A nanobody on a Bacteriovorax lipoprotein, one variant at a time

The most distinctive residue of this site belongs to the binder: a phenylalanine in the nanobody's third loop, whose ring sits in a pocket lined by cysteines, aromatics and small residues of the target. The target is a putative lipoprotein from an unclassified Bacteriovorax, and the sequence here may be only one domain of it. Every structure and every binding outcome below was computed from modelled complexes, not measured, so whether any of these designs really binds is unknown.

Target sequence: MKRILKTALLALLFTQTQAATMIVTGACSKKPLFKQSVKIAAMSAGDFSVKVFDQYKIPYDGSTNHMSSIFNSATGLDAMEVLSDTEMRSHGWCFSINGVLADVYPHEVQIKDSDVVHWFYGYAYYNAGEWTGMCAPTFEIAPDQFCE

Starting nanobody: QVQLVESGGGLVQAGGSLRLSCAASGRTDSIEVIGWFRQAPGKEREIVGAISWSGERTYYADSVRGRVTISRDYAQNTVYLQMNSLKPEDTAVYYCAAEVDTIFINFFDPDGYDYWGQGTQVTVSS

Modelled complex:
């Protein structure tokens, strides 16, 4: 009787409420701009992102399908870092789920409690008709255009 | 889905002016950038200029810098290309195009634009 009660009580003490986590990492530092956990029903990553951004009053420009700006990041032509007549880095918001880079729109992937959705500012490199790299973290170069 | 319709092309004498219009409809909230391109006979399509959908930033190719202005009418979802001091080498079919819901904008590359208008002919005589 006492051993069974101790085991049950220990199990209750170690149960954790699972929640989905949102992380946002900007252009200038690997330290997140935002990290919060929110308990949810199953929903898309896009719905989760809009829900969290609205709930925490995070400034963003976008929808459940696409984020053009988070935390007042550069948009449109200002998200292009022109390096020469033929070279540039194009920057934008990429996302991963549980450390795996997404290759679909945010509304096309479902998440649940215990999942981690990580929005991060990333870039692709372009030179003379050729793209290389995709969603390399912008903070690894921390370019003056976004970080001074 | 986005639809783009150009208008305002025509015949104009060298030194003259012309304003092209690009009317956008459909999912216009998905637009990131509107680009203006032109294609002369026997040549590849080339950038003329671009505008962020917000209207706050513009780009102009060196060949037209100082002679063109791109602007947006927010109420009508229309982008204008005002061309002044026109030269015979400006003769081309002019196209507007939209990049929509894209992570990596590249206003130089026509292949990055998802939607295109039908084109409007500009002919500069003399």
């Amino acid at each position: 009787m006492k051993r069974i009660l101790k085991t049950a009580l220990l199990a209750l003490l170690f149960t954790q409420t699972q929640a989905a986590t949102m992380i946002v990492t900007g252009a200038c530092s690997k330290k997140p701009l935002f990290k919060q956990s929110v308990k949810i029903a199953a929903m898309s990553a896009g719905d989760f992102s809009v829900k969290v951004f609205d709930q925490y009053k995070i400034p963003y420009d976008g929808s459940t399908n696409h984020m053009s700006s988070i935390f007042n990041s550069a948009t449109g032509l200002d998200a292009m870092e022109v390096l020469s007549d033929t070279e540039m880095r194009s920057h934008g918001w990429c996302f991963s789920i549980n450390g795996v880079l997404a290759d679909v729109y945010p509304h096309e992937v479902q998440i649940k409690d215990s999942d981690v959705v990580h929005w991060f500012y990333g870039y692709a490199y372009y030179n003379a008709g050729e793209w290389t790299g995709m969603c390399a973290p912008t903070f690894e170069i921390a370019p003056d255009q976004f970080c001074e | 889905q986005v639809q783009l319709v150009e208008s305002g092309g025509g015949l104009v004498q060298a030194g003259g002016s012309l304003r092209l219009s690009c009317a956008a409809s459909g999912r216009t909230d998905s637009i990131e950038v509107i680009g203006w391109f032109r294609q002369a006979p026997g040549k590849e399509r080339e950038i003329v200029g671009a505008i962020s959908w917000s209207g706050e930033r513009t780009y102009y190719a060196d060949s037209v810098r100082g002679r063109v202005t791109i602007s947006r009418d927010y109420a009508q979802n229309t982008v204008y290309l005002q061309m002044n001091s026109l030269k015979p080498e400006d003769t081309a079919v002019y196209y507007c195009a939209a990049e929509v819901d894209t992570i990596f904008i590249n206003f130089f590359d026509p292949d990055g634009y998802d939607y295109w208008g039908q084109g409007t002919q500009v002919t500069v005589s003399s």

Numbering is sequential along each chain, not an antibody scheme. The pocket phenylalanine is F104, in CDR3, and it lay against the target's S90, H91, C94, G122, Y123, A124, W131, M134 and C135. Around it, the binder's I103 touched G92, I105 packed on G76 and M80 and made a backbone H-bond to S90, N106 met M88 and W131, and F107 covered L77 and M80. D101 sat against H66. From CDR1, E32 H-bonded to H66 and S68, while V33 packed on G76 and L77. From CDR2, A50 and S52 met L77, and R57 formed a salt bridge with D78. Each variant below was built on the incumbent, meaning the best design so far, and replaced it only if predicted to bind better.

The first variant was I103->V, in CDR3. Swapped into the incumbent, it was predicted to leave binding to the target about the same. I103 packed on the target's G92, and V103 did too. A50's packing on L77 dropped out of the model, with no visible cost. The likely reason is that valine is only slightly smaller and just as greasy. The incumbent stayed as it was.

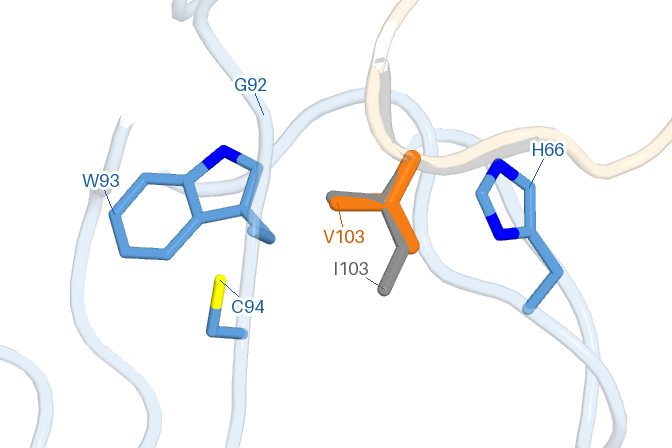
Close-up of I103->V, with the old side chain in gray, the new one in orange and the target's H66, G92, W93 and C94 in blue. These views use one predicted model apiece and draw its polar contacts as dashes; only those that persist from model to model count as bonds in the text.

Next came D101->Q, at the CDR3 position facing the target's H66. It appeared strongly detrimental to predicted binding. D101 had packed on H66; with Q101 the model no longer settled on a trustworthy complex, so there are no new contacts to compare. Glutamine is longer and carries no charge, and losing the negative charge beside a histidine is a plausible reason. The substitution was dropped.

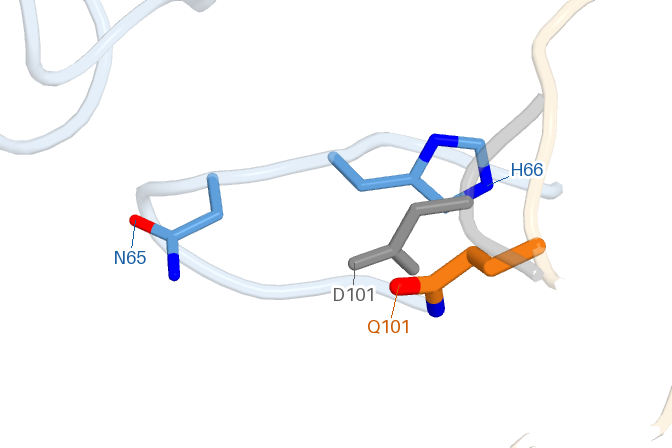
Close-up of D101->Q, with the target's N65 and H66 drawn.

The third variant combined Y59->F/D101->N/I103->G. Summary: a large predicted setback. In the incumbent, Y59 in CDR2 only grazed the target's L77, D101 packed on H66 and I103 packed on G92. None of the replacements was placed reliably. I103->G removes a whole greasy side chain and D101->N removes a charge, so either could have hurt, but this variant alone can't divide the blame. The incumbent held.

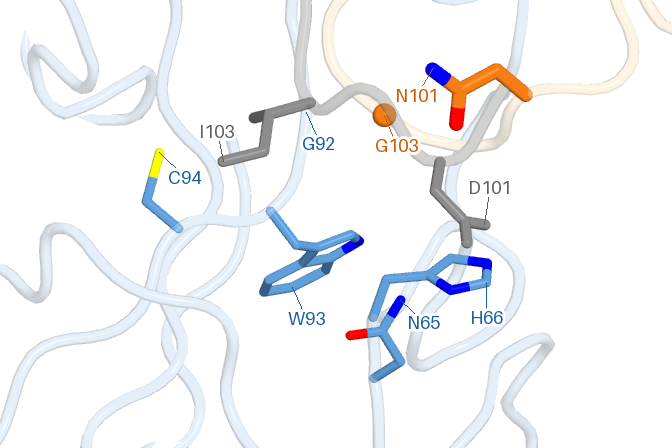
Close-up of I103->G and D101->N, with the target's N65, H66, G92, W93 and C94 drawn.

D101->N was then tried by itself. When it was introduced into the incumbent, predicted binding was weakened, plainly but less drastically than in the triple variant. The packing of D101 on the target's H66 was again replaced by an uncertain model. Asparagine is nearly the same size as aspartate but neutral, so the inference is that the negative charge matters here, not just the shape. D101 stayed.

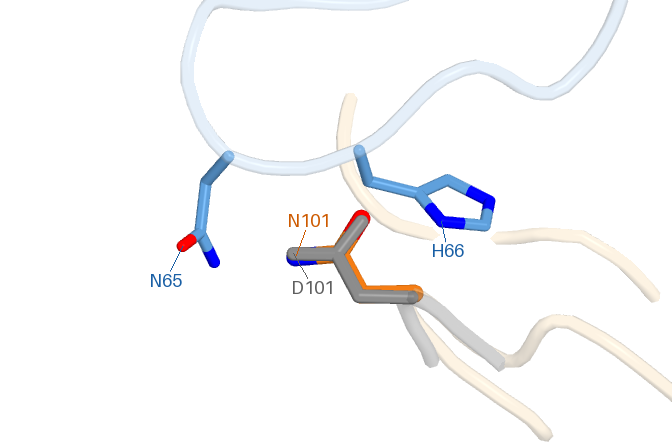
Close-up of D101->N, with the target's N65 and H66 drawn.

Another CDR3 combination followed: D101->R/T102->S/F108->W. Basically, it pushed predicted binding sharply downward. D101 had packed on the target's H66, T102 had only brushed H66, and F108 had only brushed M80. No dependable placement came back for any of the three. Reversing the charge at 101 fits the losses seen with Q and N, but the other two changes can't be cleared or convicted. Nothing was carried forward.

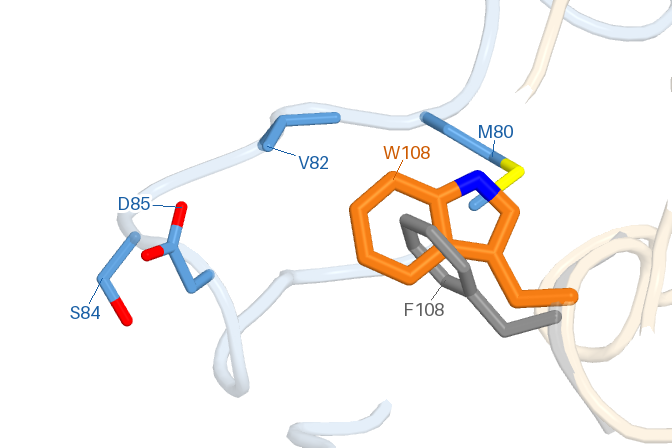
Close-up of F108->W, with the variant laid onto the earlier design's pose and the target's M80, V82, S84 and D85 drawn.

F104->M went straight to the pocket. Swapped into the incumbent, it was predicted to impair binding to the target badly. F104 had filled the space among S90, H91, C94, G122, Y123, A124, W131, M134 and C135, and M104 gave no pose worth trusting. Methionine is greasy too, but it is a flexible chain with no ring, so the pocket probably wants an aromatic. F104 was kept.

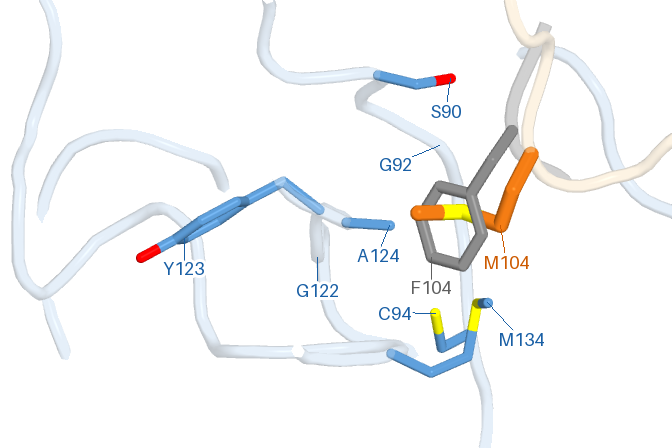
Close-up of F104->M, with the target's S90, G92, C94, G122, Y123, A124 and M134 drawn.

T102->L changed the residue next to D101. It appeared strongly detrimental to predicted binding. T102 had only light contact with the target's H66, and the variant's complex could not be modelled with confidence. The old contact is too slight to explain so large a loss. Leucine is bulkier and lacks threonine's hydroxyl, and either difference may matter. The incumbent was unchanged.

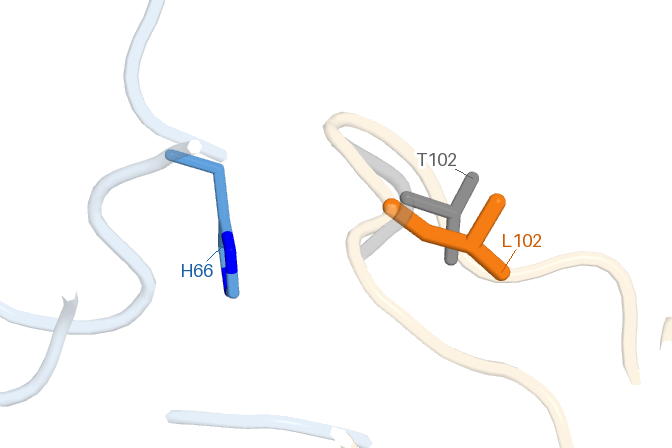
Close-up of T102->L, with the target's H66 drawn.

E32->Q/F104->L/D109->S touched CDR1 and CDR3 together. Summary: a large predicted setback. E32 had H-bonded to the target's H66 and S68, F104 had filled the pocket, and D109 had lightly touched Y126 and W131. All three lost a reliable placement. Leucine, like methionine, has no ring to offer the pocket, which fits the F104->M result, though the other two substitutions may have contributed. All three were discarded.

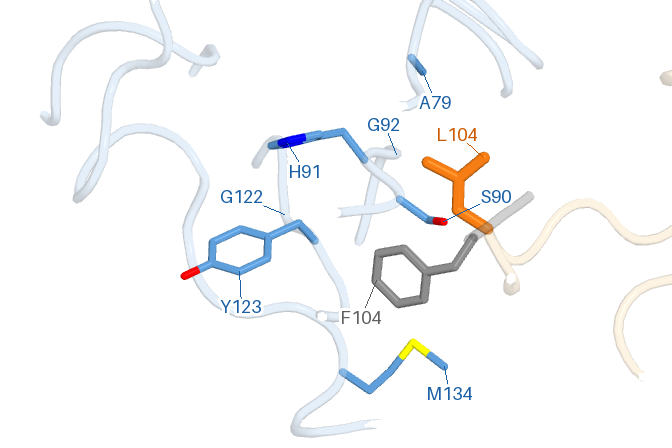
Close-up of F104->L, with the target's A79, S90, H91, G92, G122, Y123 and M134 drawn.

T58->G sat in CDR2, at the edge of the interface. When it was introduced into the incumbent, predicted binding to the target was improved. T58 had only grazed L77, and G58 did just the same, so the contacts don't explain the gain. Glycine is smaller and more flexible, but whether that is the cause remains open. G58 was carried forward in a new incumbent.

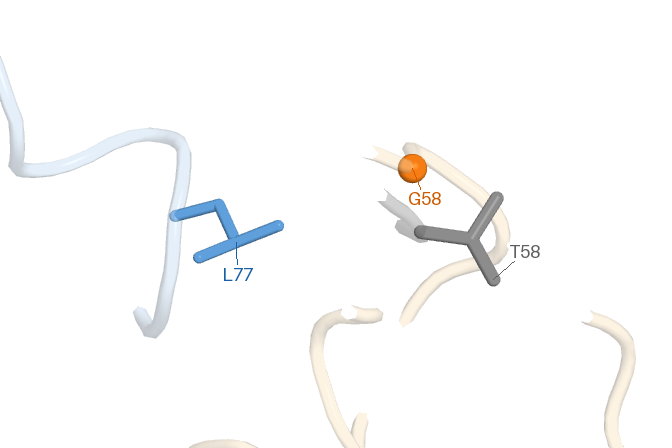
Close-up of T58->G, with the target's L77 drawn.

S54->R, also in CDR2, came next. Basically, it pushed predicted binding upward. S54 had made only slight contact with the target's T75. R54 instead packed on D61 and formed a salt bridge with it. A long, positively charged side chain meeting an acidic residue is a sensible explanation. The new incumbent carried both G58 and R54.

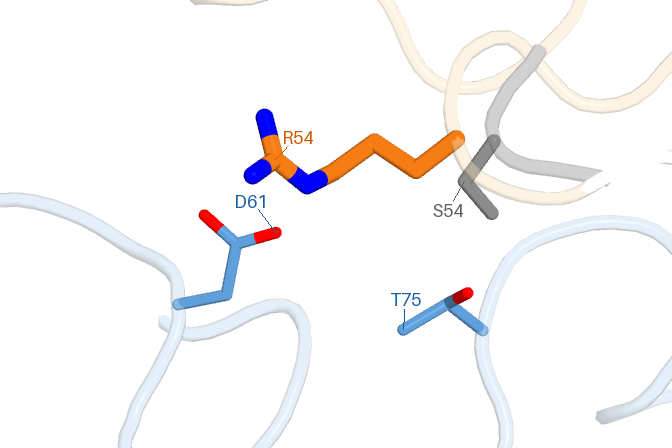
Close-up of S54->R, with the target's D61 and T75 drawn.

R57->S/I103->R/I105->V was a broader mix. Swapped into the incumbent, it was predicted to leave binding about the same. R57 had packed on the target's L77 and D78 and bridged to D78; S57 kept only an H-bond to D78. R103 spread from G92 onto W93, C94 and C135, while V105 kept I105's contacts. Elsewhere, F104 touched G92 but left W131, F108 reached M88 and Y126, and N106 left M88. Perhaps the wider reach of R103 offset the lost salt bridge, but the parts weren't separated. The incumbent stayed.

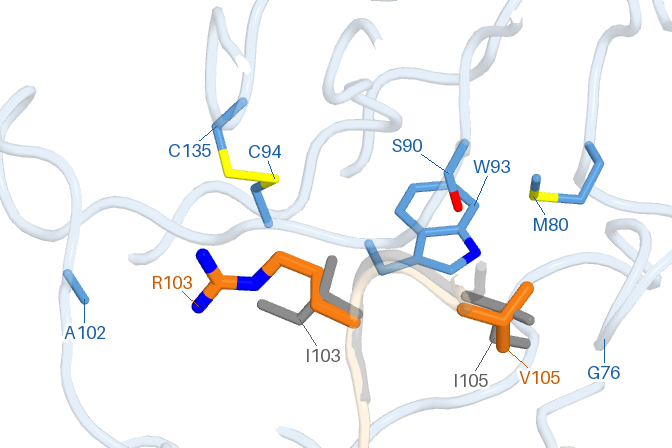
Close-up of I103->R and I105->V, with the target's G76, M80, S90, W93, C94, A102 and C135 drawn.

T102->G returned to the CDR3 position beside D101. It appeared strongly detrimental to predicted binding. G102 still brushed the target's H66, D101 gained a backbone H-bond to H66, and F108 gained packing on M88; only I105's packing on G76 was lost. Those contacts don't account for the size of the drop. Glycine and leucine both lack threonine's hydroxyl, which may be the common thread. T102 stayed.

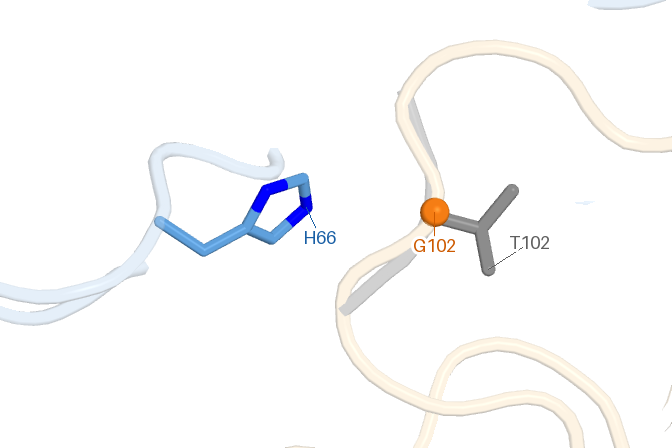
Close-up of T102->G, with the target's H66 drawn.

F104->Y kept a ring in the pocket but added a hydroxyl. Summary: a large predicted setback. Y104 still packed on the target's S90, Y123, A124 and C135, and its side chain H-bonded to the backbone of C135. It lost H91, C94, G122, W131 and M134. I103 gained C94, and M88 was now met by F108 instead of N106. The likely reason is that a polar group suits this mostly greasy pocket poorly, and one new H-bond didn't make up for it. F104 remained.

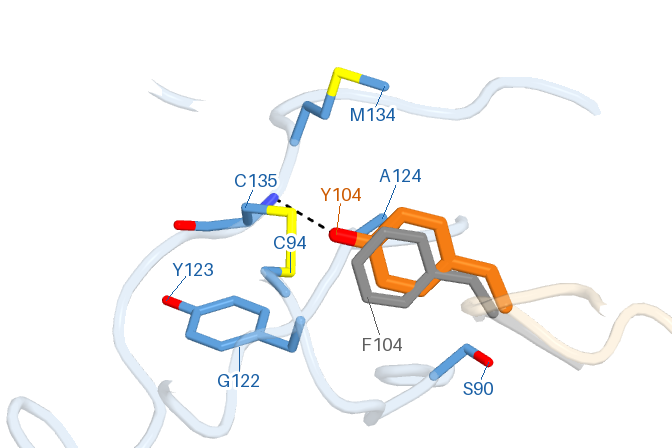
Close-up of F104->Y, with the target's S90, C94, G122, Y123, A124, M134 and C135 drawn.

R54->Q tested the newer CDR2 arginine. When it was introduced into the incumbent, predicted binding was plainly weakened. R54's packing and salt bridge with the target's D61 disappeared, and Q54 merely skimmed T75, much as the original serine had. Glutamine is polar but uncharged, which supports the idea that the positive charge was doing the work. R54 stayed.

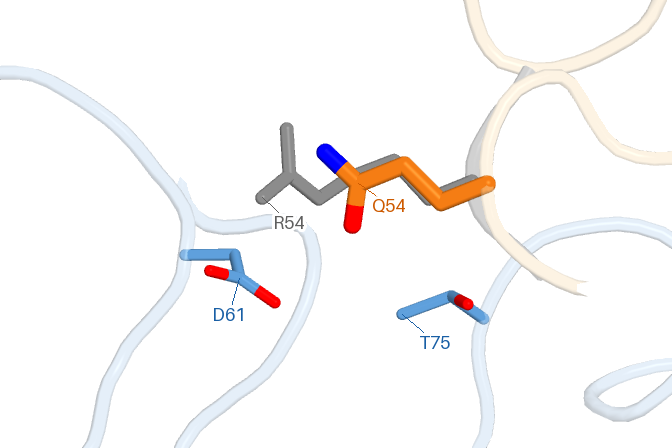
Close-up of R54->Q, with the target's D61 and T75 drawn.

I105->V was then tried alone in CDR3. Basically, it pushed predicted binding nowhere. V105 kept the packing on the target's G76 and M80 and the backbone H-bond to S90. F107's packing on L77 was lost without apparent harm. Both side chains are greasy and similar in size, so the tie is unsurprising. The incumbent kept I105.

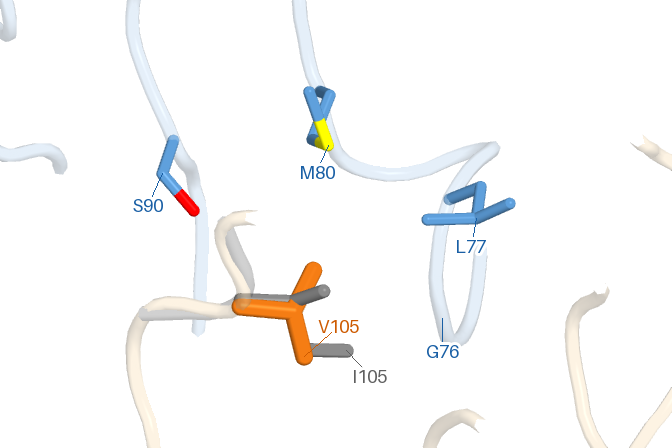
Close-up of I105->V, with the target's G76, L77, M80 and S90 drawn.

The last variant was R57->S/I103->R/F107->Y. Swapped into the incumbent, it was predicted to boost binding to the target. S57 again traded R57's salt bridge with D78 for an H-bond. The side chain of R103 H-bonded to the backbone of W93 and packed on C94. Y107 kept F107's contacts with L77 and M80 and added G76. Nearby, F104 gained a backbone H-bond to S90 but lost W131, N106 gained an H-bond to Y126, F108 reached V82, and I105 left G76. The earlier mix shared S57 and R103 and came out level, and its I105->V was neutral alone, so Y107 is a reasonable suspect for the gain. It was never tried alone, though, so the credit stays shared. All three substitutions were carried forward.

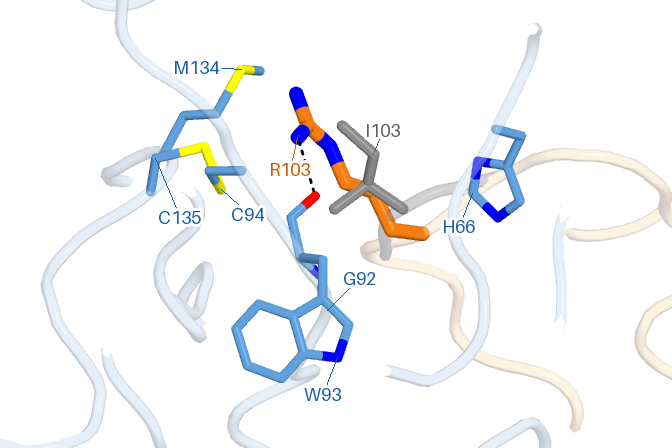
Close-up of I103->R, with the target's H66, G92, W93, C94, M134 and C135 drawn.

That made the last variant the best design overall, carrying S54->R, R57->S, T58->G, I103->R and F107->Y, and predicted to bind far better than the starting nanobody.

Final nanobody: QVQLVESGGGLVQAGGSLRLSCAASGRTDSIEVIGWFRQAPGKEREIVGAISWRGESGYYADSVRGRVTISRDYAQNTVYLQMNSLKPEDTAVYYCAAEVDTRFINYFDPDGYDYWGQGTQVTVSS

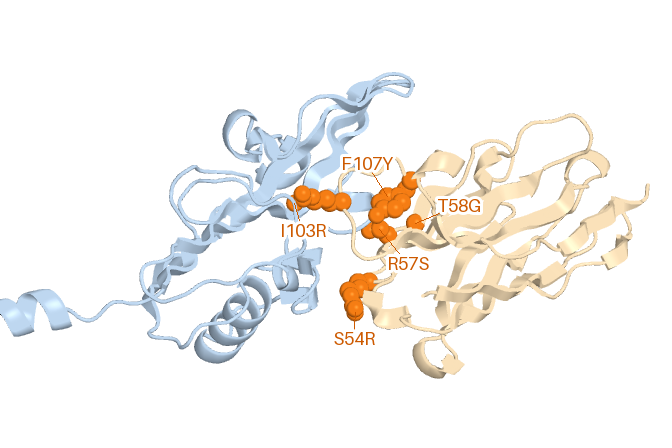
The whole final complex, with the target in pale blue, the binder in pale orange and the side chains that differ from the start as orange spheres.

So what does this target want from a binder, as far as the predictions go? First, they favor phenylalanine at 104. Methionine and tyrosine each failed alone, and leucine failed in company, so avoid ringless side chains there and avoid a hydroxyl on the ring. Second, they favor a negative charge at 101, facing the target's H66. Neutral N and Q both lost alone, and R lost as part of a combination. Third, keep threonine at 102: leucine and glycine both cost a lot, even though its own contact is slight and the reason is unsettled.

In CDR2, the predictions favor a positive charge at 54 to meet D61, since serine and glutamine both did worse. Glycine at 58 helped for reasons the contacts don't show. At 57, serine was tolerated in two combinations, so the salt bridge to D78 looks dispensable in that setting, though R57->S was never isolated.

Positions 103 and 105 are more forgiving. Valine matched isoleucine at both, and arginine at 103 appeared in one level variant and one improved one. Glycine at 103 appeared only in a failed combination, so treat it with caution. Tyrosine at 107 is promising but unproven by itself. E32 keeps its H-bonds to H66 and S68 in the final model, and its replacement was seen only in a failed mix, so leaving it alone is the cautious choice.